Side-chain swaps in a nanobody against an EssD-like domain

The starting design is a 125-residue nanobody modelled against the strands of its target, a type VII secretion system EssD-like domain-containing protein from Bacillales.

Target: MPKTSVQQQYIDAMDEMGGGGSRIEGPGEVPEKTFADNPFDDTGKLIPNAKYKAGEHQYNYETDQLGRIEKFSTDELKLTARDERLPHDANTPGKVTGDHAGHLAGDRFGGSPEIDNLVSQSSNVNLSKYKKIENQWAAAIKEGKQVKVNVEVKYEGDDLRPSKFIIDYEIDGEFFSKDLLN

Starting nanobody: QVQLVESGGGSVQAGGSLRLSCAASGKISDLSLVGWFRQAPGKEREGVAALRVVVGSTYYADSVKGRFTVSLDNAKNTVYLQMNSLKPEDTALYYCAAVDIVRGRVLSPSNYDYWGQGTQVTVSA

Folding the sequences together gives this model.
């Protein structure tokens, strides 16, 4: 029986990357991504294989071949100029019971409240583990330090819910990295 | 349990090059971070370079940036440290280290669980 169209697209992409005559090898073999001024398609879903900017400070994002956010990055994380928190979309892809709509760039950093910056996170990741890292970033920024961030979002198979976050960051030239299992 | 074995150390004149190898007994793709550390006599062990296995990101201490390059060969299950433009202050015992789950400062020895026995690099003036 055919799998869902999302599952089949992911399986087909994996076959093309790892299979026979269409095999893609090494880092230079990742499908080319295109820049999108608007990352949403006509149905309000994220465009696959895209690069886009989002949020108050226009942070950088990428989607994979299934239209899932796989990367958030910035060379300079900044605090929001707003005094008040924005309400956000609670309907993130792949959400299971108990999940939160988690910001990749937190609201206090001017992150978008829409699904161009939101993923499904366990409550422990959202409220504790990711938040602790954000507290470190905010403290460093308030001390006048430069914070560079690169978050890779990993998925299992064609699941729309992230399985792991690889959070790499740099504070005034000191390197940090964290693996957060979701 | 992963075992790490360094090789490629030796003596070289200032300005020379060496390439260190770190062969892993287990599948290196199961590790999250591999790092190179060094310890000179009477000094603390310090981070030199590191590589995020899955992501491919590389990290370098300021003292070696632009001179040293860390790389991975998955087929040989080996991480390399290419050391160019060597200086006498690079003289040290060099260690390969690794960890399954990364949890902090990339160039801090305390965040690595598996360690090799070290290989000596000596750079003469």
């Amino acid at each position: 029986m055919p799998k869902t169209s999302v599952q089949q697209q992911y399986i087909d992409a994996m076959d093309e990357m790892g299979g026979g005559g269409s095999r893609i090898e090494g880092p230079g073999e990742v499908p080319e991504k295109t820049f999108a001024d608007n990352p949403f398609d006509d149905t309000g879903k994220l465009i696959p294989n895209a690069k886009y900017k989002a949020g108050e400070h226009q942070y950088n994002y990428e989607t994979d071949q299934l239209g899932r956010i796989e990367k958030f990055s910035t060379d300079e994380l900044k605090l929001t100029a707003r005094d008040e928190r924005l309400p956000h979309d609670a309907n993130t892809p792949g959400k299971v019971t108990g999940d939160h709509a988690g910001h990749l760039a937190g609201d206090r950093f001017g992150g978008s409240p829409e699904i161009d910056n939101l993923v499904s996170q366990s409550s422990n990741v959202n409220l504790s583990k990711y938040k602790k890292i954000e507290n470190q970033w905010a403290a460093a920024i308030k001390e006048g330090k430069q914070v560079k961030v690169n978050v890779e979002v990993k998925y299992e198979g064609d699941d729309l819910r992230p399985s792991k976050f690889i959070i790499d960051y740099e504070i005034d030239g000191e390197f940090f990295s964290k693996d957060l299992l979701n | 349990q992963v075992q790490l074995v360094e090789s490629g150390g030796g003596s070289v004149q200032a300005g020379g090059s060496l390439r260190l190898s770190c062969a892993a007994s287990g599948k290196i793709s199961d590790l999250s971070l591999v790092g190179w550390f060094r310890q000179a006599p009477g000094k603390e062990r310090e981070g030199v370079a590191a590589l995020r296995v899955v992501v491919g990101s590389t990290y370098y201490a300021d003292s070696v940036k632009g001179r040293f390059t860390v790389s991975l060969d998955n087929a040989k299950n080996t991480v390399y440290l290419q050391m160019n433009s060597l200086k006498p202050e690079d003289t040290a015992l060099y260690y390969c280290a690794a960890v399954d789950i990364v949890r902090g400062r990339v160039l801090s020895p305390s965040n690595y669980d598996y360690w090799g026995q070290g290989t000596q690099v000596t750079v003469s003036a």

Numbering is sequential along each chain, not by an antibody scheme. Every structure and outcome here reflects a computer model's view of the interface, not an experiment.

The binder's CDR3 runs along a target strand, with Val102, Gly104 and Val106 making backbone hydrogen bonds to Asp179, Ser177 and Phe175, respectively. Binder Arg105 forms a salt bridge with target Glu174. In CDR2, Arg52 bridges target Asp168 and Asp179, Val55 packs against target Glu152 and Ile166, and Tyr59 hydrogen-bonds to target Asp168. Ser32 in CDR1 also hydrogen-bonds to target Asp179. This design is the current lead until a mutant improves on it.

1. Val106→Ile, placed in the current lead, leaves predicted binding about where it was. Valine lies against target Phe175, Phe176 and Ser177, whereas the longer isoleucine finds no consistent partner in a shifted pose. Similar outcomes can thus conceal different interfaces. Valine stays.

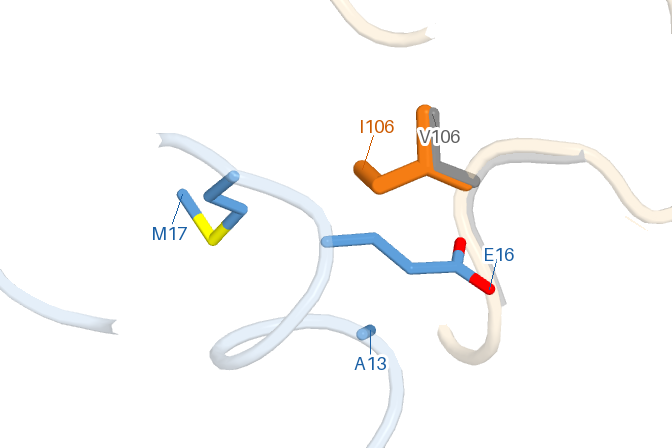
Val106→Ile near target Ala13, Glu16 and Met17, with the old binder overlaid on the new pose (old side chain gray, new orange, target residues blue). Only one of the repeated predictions is pictured each time, with dashes for its possible hydrogen bonds; the text follows the consensus of the predictions, so the two can differ.

2. Checked in silico, Val102→His looks like a downgrade. Valine rests against target Ser177 and Asp179, and the mutant has no reliable pose. An imidazole ring may be too bulky where the two backbones meet, and the swap is dropped.

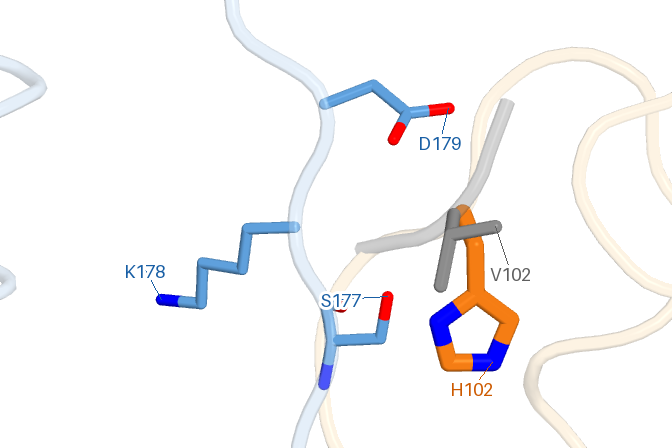
Val102→His with target Ser177, Lys178 and Asp179.

3. The changes are Val102→Asn and Gly104→Ser, and the predicted hold is much looser. Both original residues pair with the target's backbone, and the model cannot place the mutant with confidence. Either polar side chain might disturb that pairing, but their effects cannot be separated. Neither is kept.

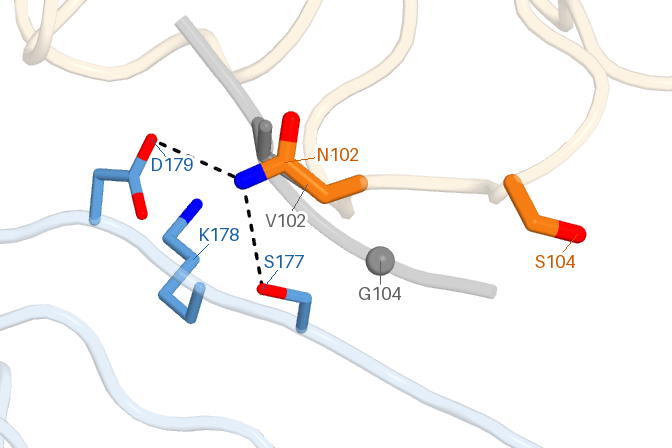
Val102→Asn and Gly104→Ser with target Ser177, Lys178 and Asp179.

4. Val55→Tyr with Gly104→Ala produces looser predicted binding than the current lead. No dependable pose emerges. The ring could crowd target Glu152 and Ile166, or the added methyl could hinder the backbone bond to target Ser177. Both swaps are discarded.

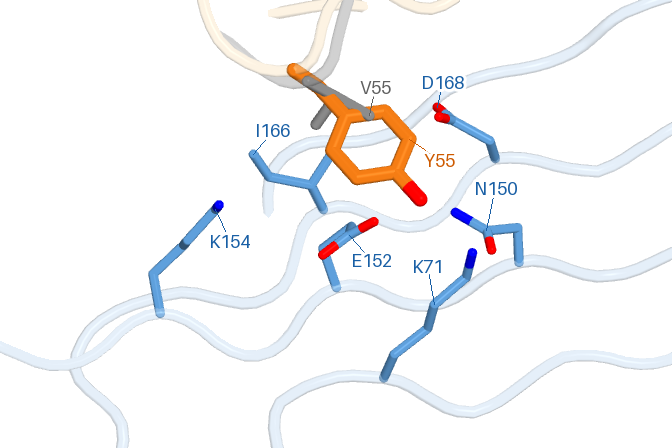
Val55→Tyr laid onto the earlier pose, near target Glu152, Lys154, Ile166 and Asp168.

5. Ile101→Gly shifts predicted binding very unfavorably. This CDR3 isoleucine only grazes target Asp179, so direct contact hardly explains why the pose becomes uncertain. It may support the loop's shape, which flexible glycine would loosen. Isoleucine remains.

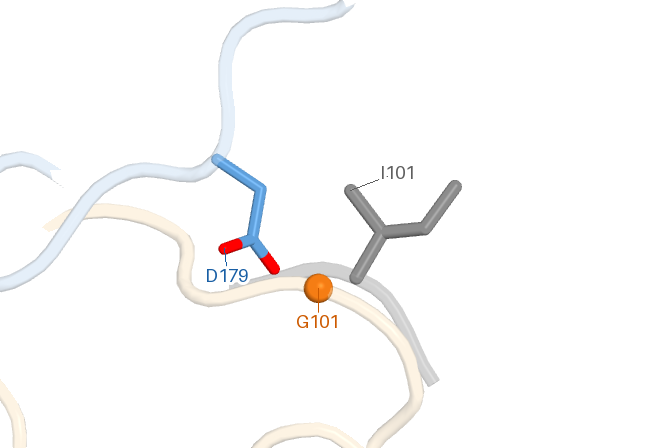
Ile101→Gly laid onto the earlier pose, beside target Asp179.

6. In the model, Arg52→Ile looks like a large downgrade. Arginine forms salt bridges with target Asp168 and Asp179 and hydrogen-bonds to Ser177. Isoleucine can do none of this, which probably explains why no convincing pose is found. The lead is unchanged.

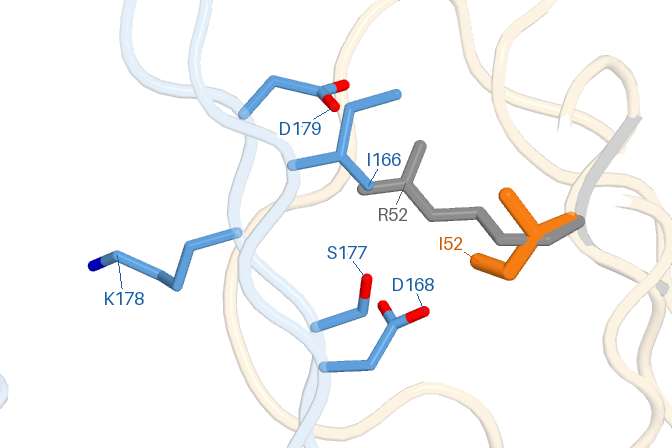
Arg52→Ile laid onto the earlier pose, near target Asp168, Ser177 and Asp179.

7. With Arg103→Lys, the predicted hold is neither tighter nor looser. This CDR3 arginine brushes target Ser177 and Lys178, while lysine packs against Phe176 in a shifted pose. A long, positive side chain is preserved, but without a gain the swap is set aside.

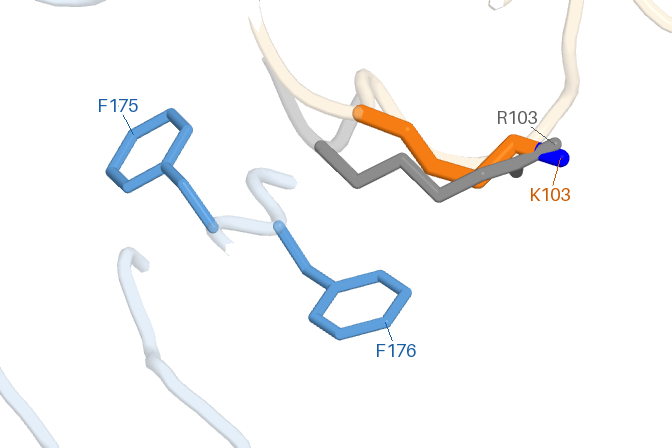
Arg103→Lys near target Phe175 and Phe176, with the old binder overlaid on the new pose.

8. Arg103→Met produces far looser predicted binding and is not adopted. The mutant lacks a trustworthy pose, which arginine's light contacts do not explain. Since lysine is tolerated, charge or polarity may matter here.

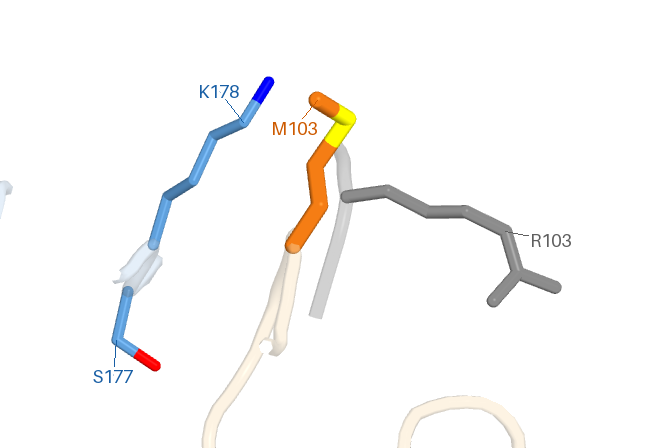
Arg103→Met with target Ser177 and Lys178.

9. Arg52→Ile and Tyr59→Phe together leave predicted binding roughly unchanged. The pose shifts: Ile52 skims target Tyr10 and Asp179, Phe59 packs against target Met14, and binder Ser32 gains a hydrogen bond to target Lys178. The new arrangement may offset the lost bonds to target Asp168, so arginine need not be dispensable in the original one. Neither swap is retained.

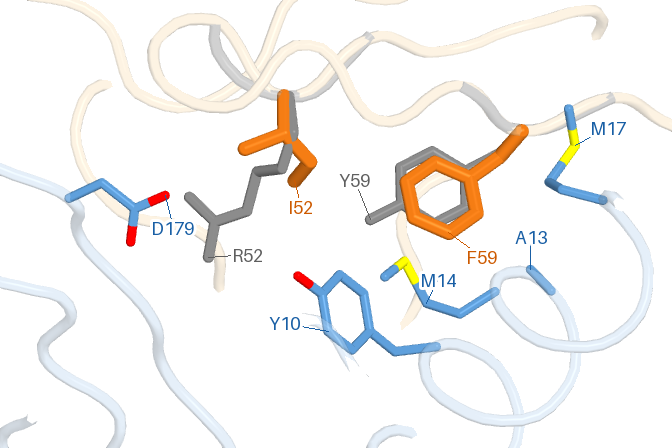
Arg52→Ile and Tyr59→Phe near target Tyr10, Met14 and Asp179, with the old binder overlaid on the new pose.

10. Checked computationally, Val55→Leu with Ser57→Thr looks like an upgrade. The pose shifts, but leucine keeps valine's partners, target Glu152 and Ile166. Threonine lightly touches target Gly21 and Ser22 as well as serine's neighbor, Asp168. The larger CDR2 side chains may fill space better, though neither can be credited alone. This mutant becomes the current lead.

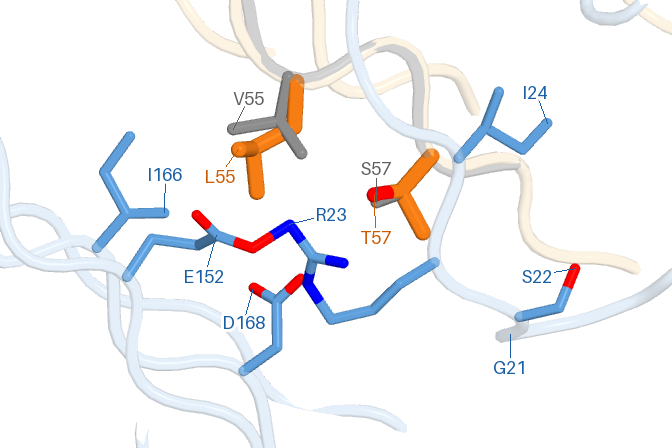
Val55→Leu and Ser57→Thr near target Gly21, Ser22, Glu152, Ile166 and Asp168, with the old binder overlaid on the new pose.

11. The change is Val106→Met, and the predicted hold is about the same. The binder adopts a different pose, in which methionine has no persistent contact. As with isoleucine, a longer side chain fails to reproduce valine's fit along the target strand. Valine stays.

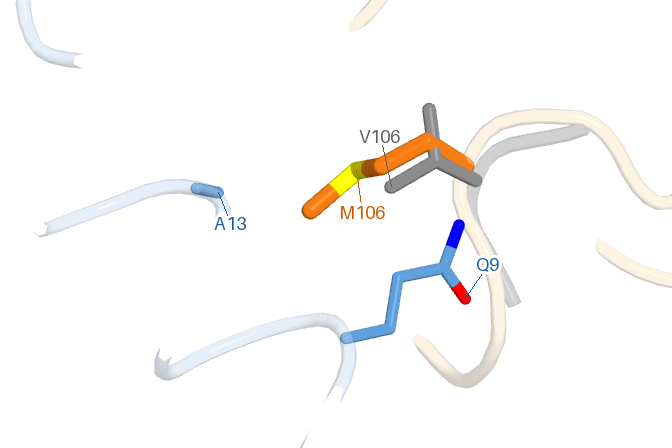
Val106→Met near target Gln9 and Ala13, with the old binder overlaid on the new pose.

12. Tyr59→Gly produces predicted binding comparable to the current lead's. Tyrosine's hydrogen bond to target Asp168 and packing against Phe175 disappear, and glycine just reaches target Met17 and Gly18 in another pose. The tie therefore says little about tyrosine's worth in the original pose, and the lead stands.

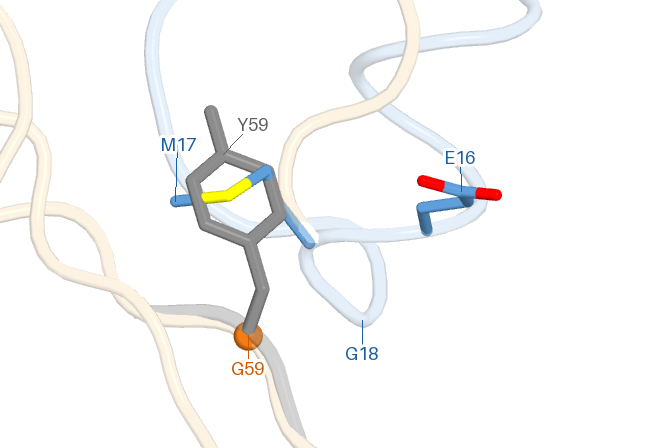
Tyr59→Gly near target Glu16, Met17 and Gly18, with the old binder overlaid on the new pose.

13. Val102→Ala shifts predicted binding very favorably. Alanine keeps the backbone's hydrogen bonds to target Asp179 and packs against Lys178 as well as Ser177. As the pose adjusts, binder Arg103 gains a backbone bond to target Ser177. The smaller side chain probably lets the backbones pair more closely. This mutant is the new lead.

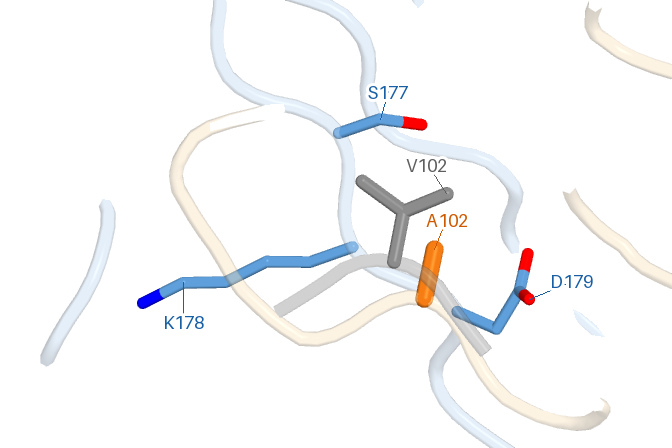
Val102→Ala with target Ser177, Lys178 and Asp179.

14. In silico, Ser32→Asp looks like a downgrade. A hydrogen bond to target Asp179 gives way to two neighboring negative charges, which likely repel. Binder Tyr59 gains a bond to target Ser177, but Arg52 loses its contacts with target Ile166 and Ser177, and Ala102 loses a bond to Asp179. Serine is retained.

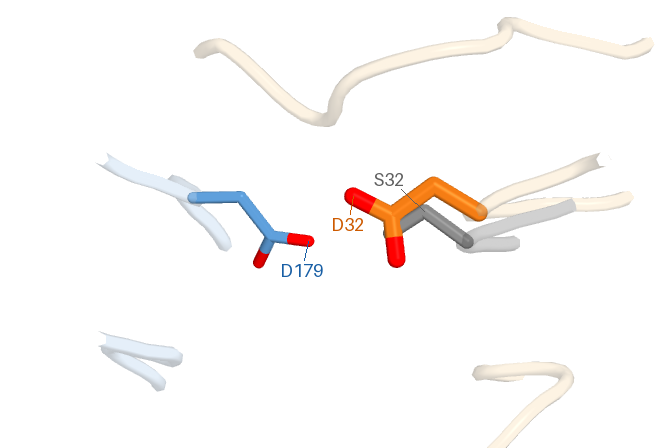
Ser32→Asp beside target Asp179.

15. The changes are Thr57→Ser and Ala102→Val, and the predicted hold is much looser. Position 57 still grazes target Asp168, but the pose shifts, binder Arg103 loses its backbone bond to target Ser177, and binder Arg52 leaves target Ile166. Mutant 13 points to valine as the likely main cause. Both reversions are rejected.

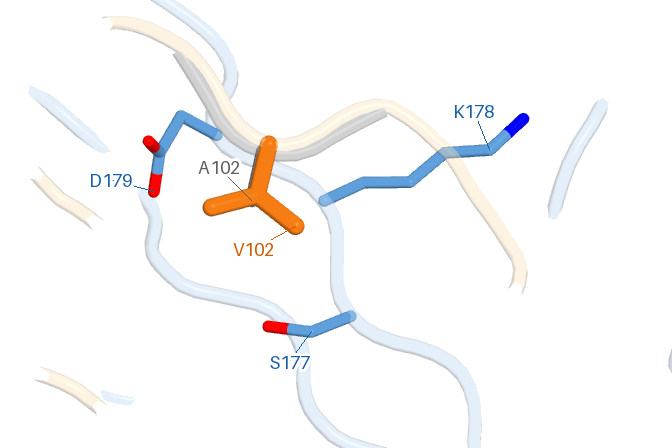
Ala102→Val with target Ser177, Lys178 and Asp179.

16. Ala102→Tyr produces far looser predicted binding. In a different pose, tyrosine packs against target Ser177 and pairs with its backbone, giving up alanine's bonds to Asp179. Like histidine, it seems too large for the original strand pairing. Alanine stays.

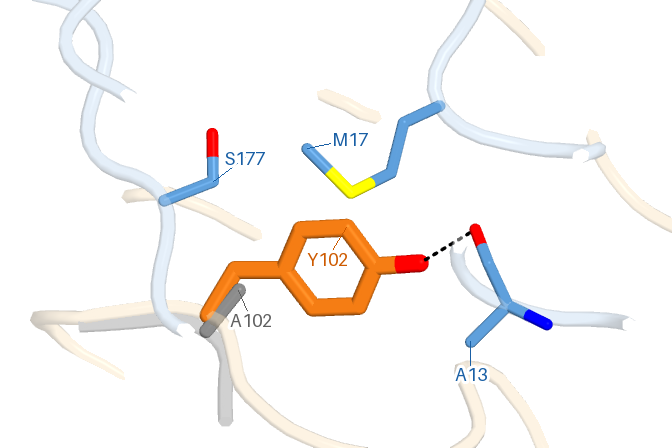
Ala102→Tyr near target Ala13, Met17 and Ser177, with the old binder overlaid on the new pose.

17. Gly104→Tyr shifts predicted binding very unfavorably. The backbone bond to target Ser177 survives, but the pose moves and binder Leu55 loses its packing against target Ile166. The loop may need glycine's small size or unusual backbone angles, a reading consistent with mutants 3 and 4. Glycine remains.

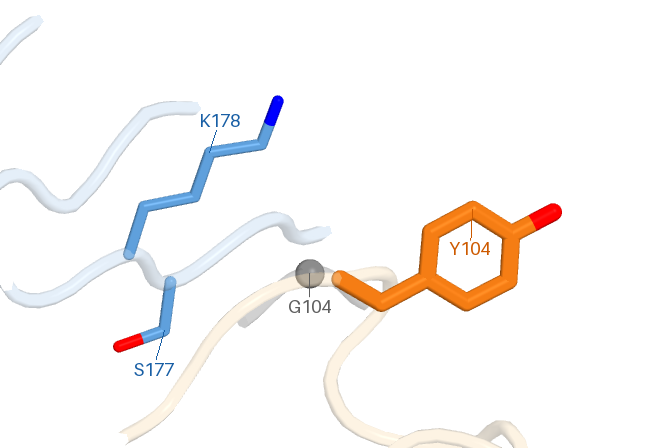
Gly104→Tyr with target Ser177 and Lys178.

18. Checked in silico, Val54→Glu looks like an upgrade. This CDR2 valine scarcely reaches target Lys154, whereas glutamate forms salt bridges with Lys154 and Lys164 and packs against Ile166. Its length and negative charge appear well matched to the lysine pair, and the swap is kept.

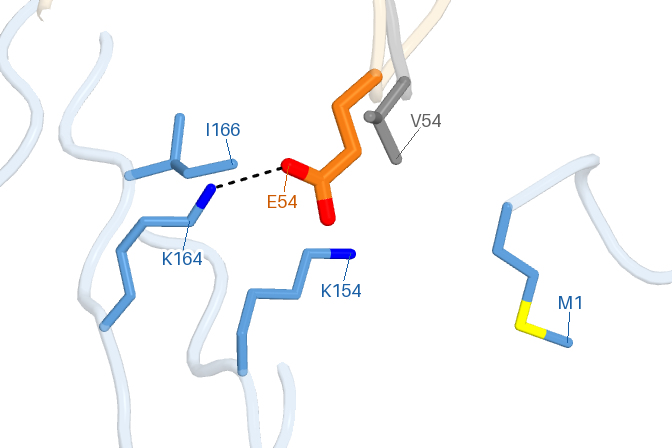
Val54→Glu with target Lys154, Lys164 and Ile166.

The best design overall carries Val54→Glu, Val55→Leu, Ser57→Thr and Val102→Ala. Its interface is modelled with confidence, and its predicted binding is far better than the starting design's.

Final nanobody: QVQLVESGGGSVQAGGSLRLSCAASGKISDLSLVGWFRQAPGKEREGVAALRVELGTTYYADSVKGRFTVSLDNAKNTVYLQMNSLKPEDTALYYCAAVDIARGRVLSPSNYDYWGQGTQVTVSA

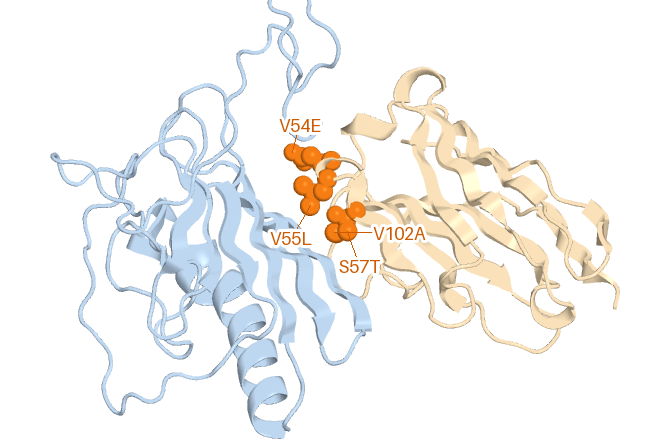
The final complex, with the target pale blue, the binder pale orange and the side chains that differ from the start as orange spheres.

For this target, the predictions favor a CDR3 that pairs backbone to backbone with the strand from Phe175 to Asp179. The binder does best with small alanine at 102 and glycine at 104, flanked by isoleucine at 101 and a positive residue at 103. Binder Arg105 meets target Glu174, and binder Val106 fits the strand, although longer replacements tie in other poses.

Around that strand, the predictions favor complementary charges: binder Arg52 for target Asp168 and Asp179, and binder Glu54 for target Lys154 and Lys164. Neutral hydrogen-bond donors, binder Ser32 and Tyr59, serve the same two aspartates. Binder Leu55, favored together with Thr57, supplies aliphatic packing against target Glu152 and Ile166. The models argue against bulk at binder positions 102 and 104, glycine at 101, methionine at 103, removing the charge at 52 on its own, and placing an acid beside target Asp179.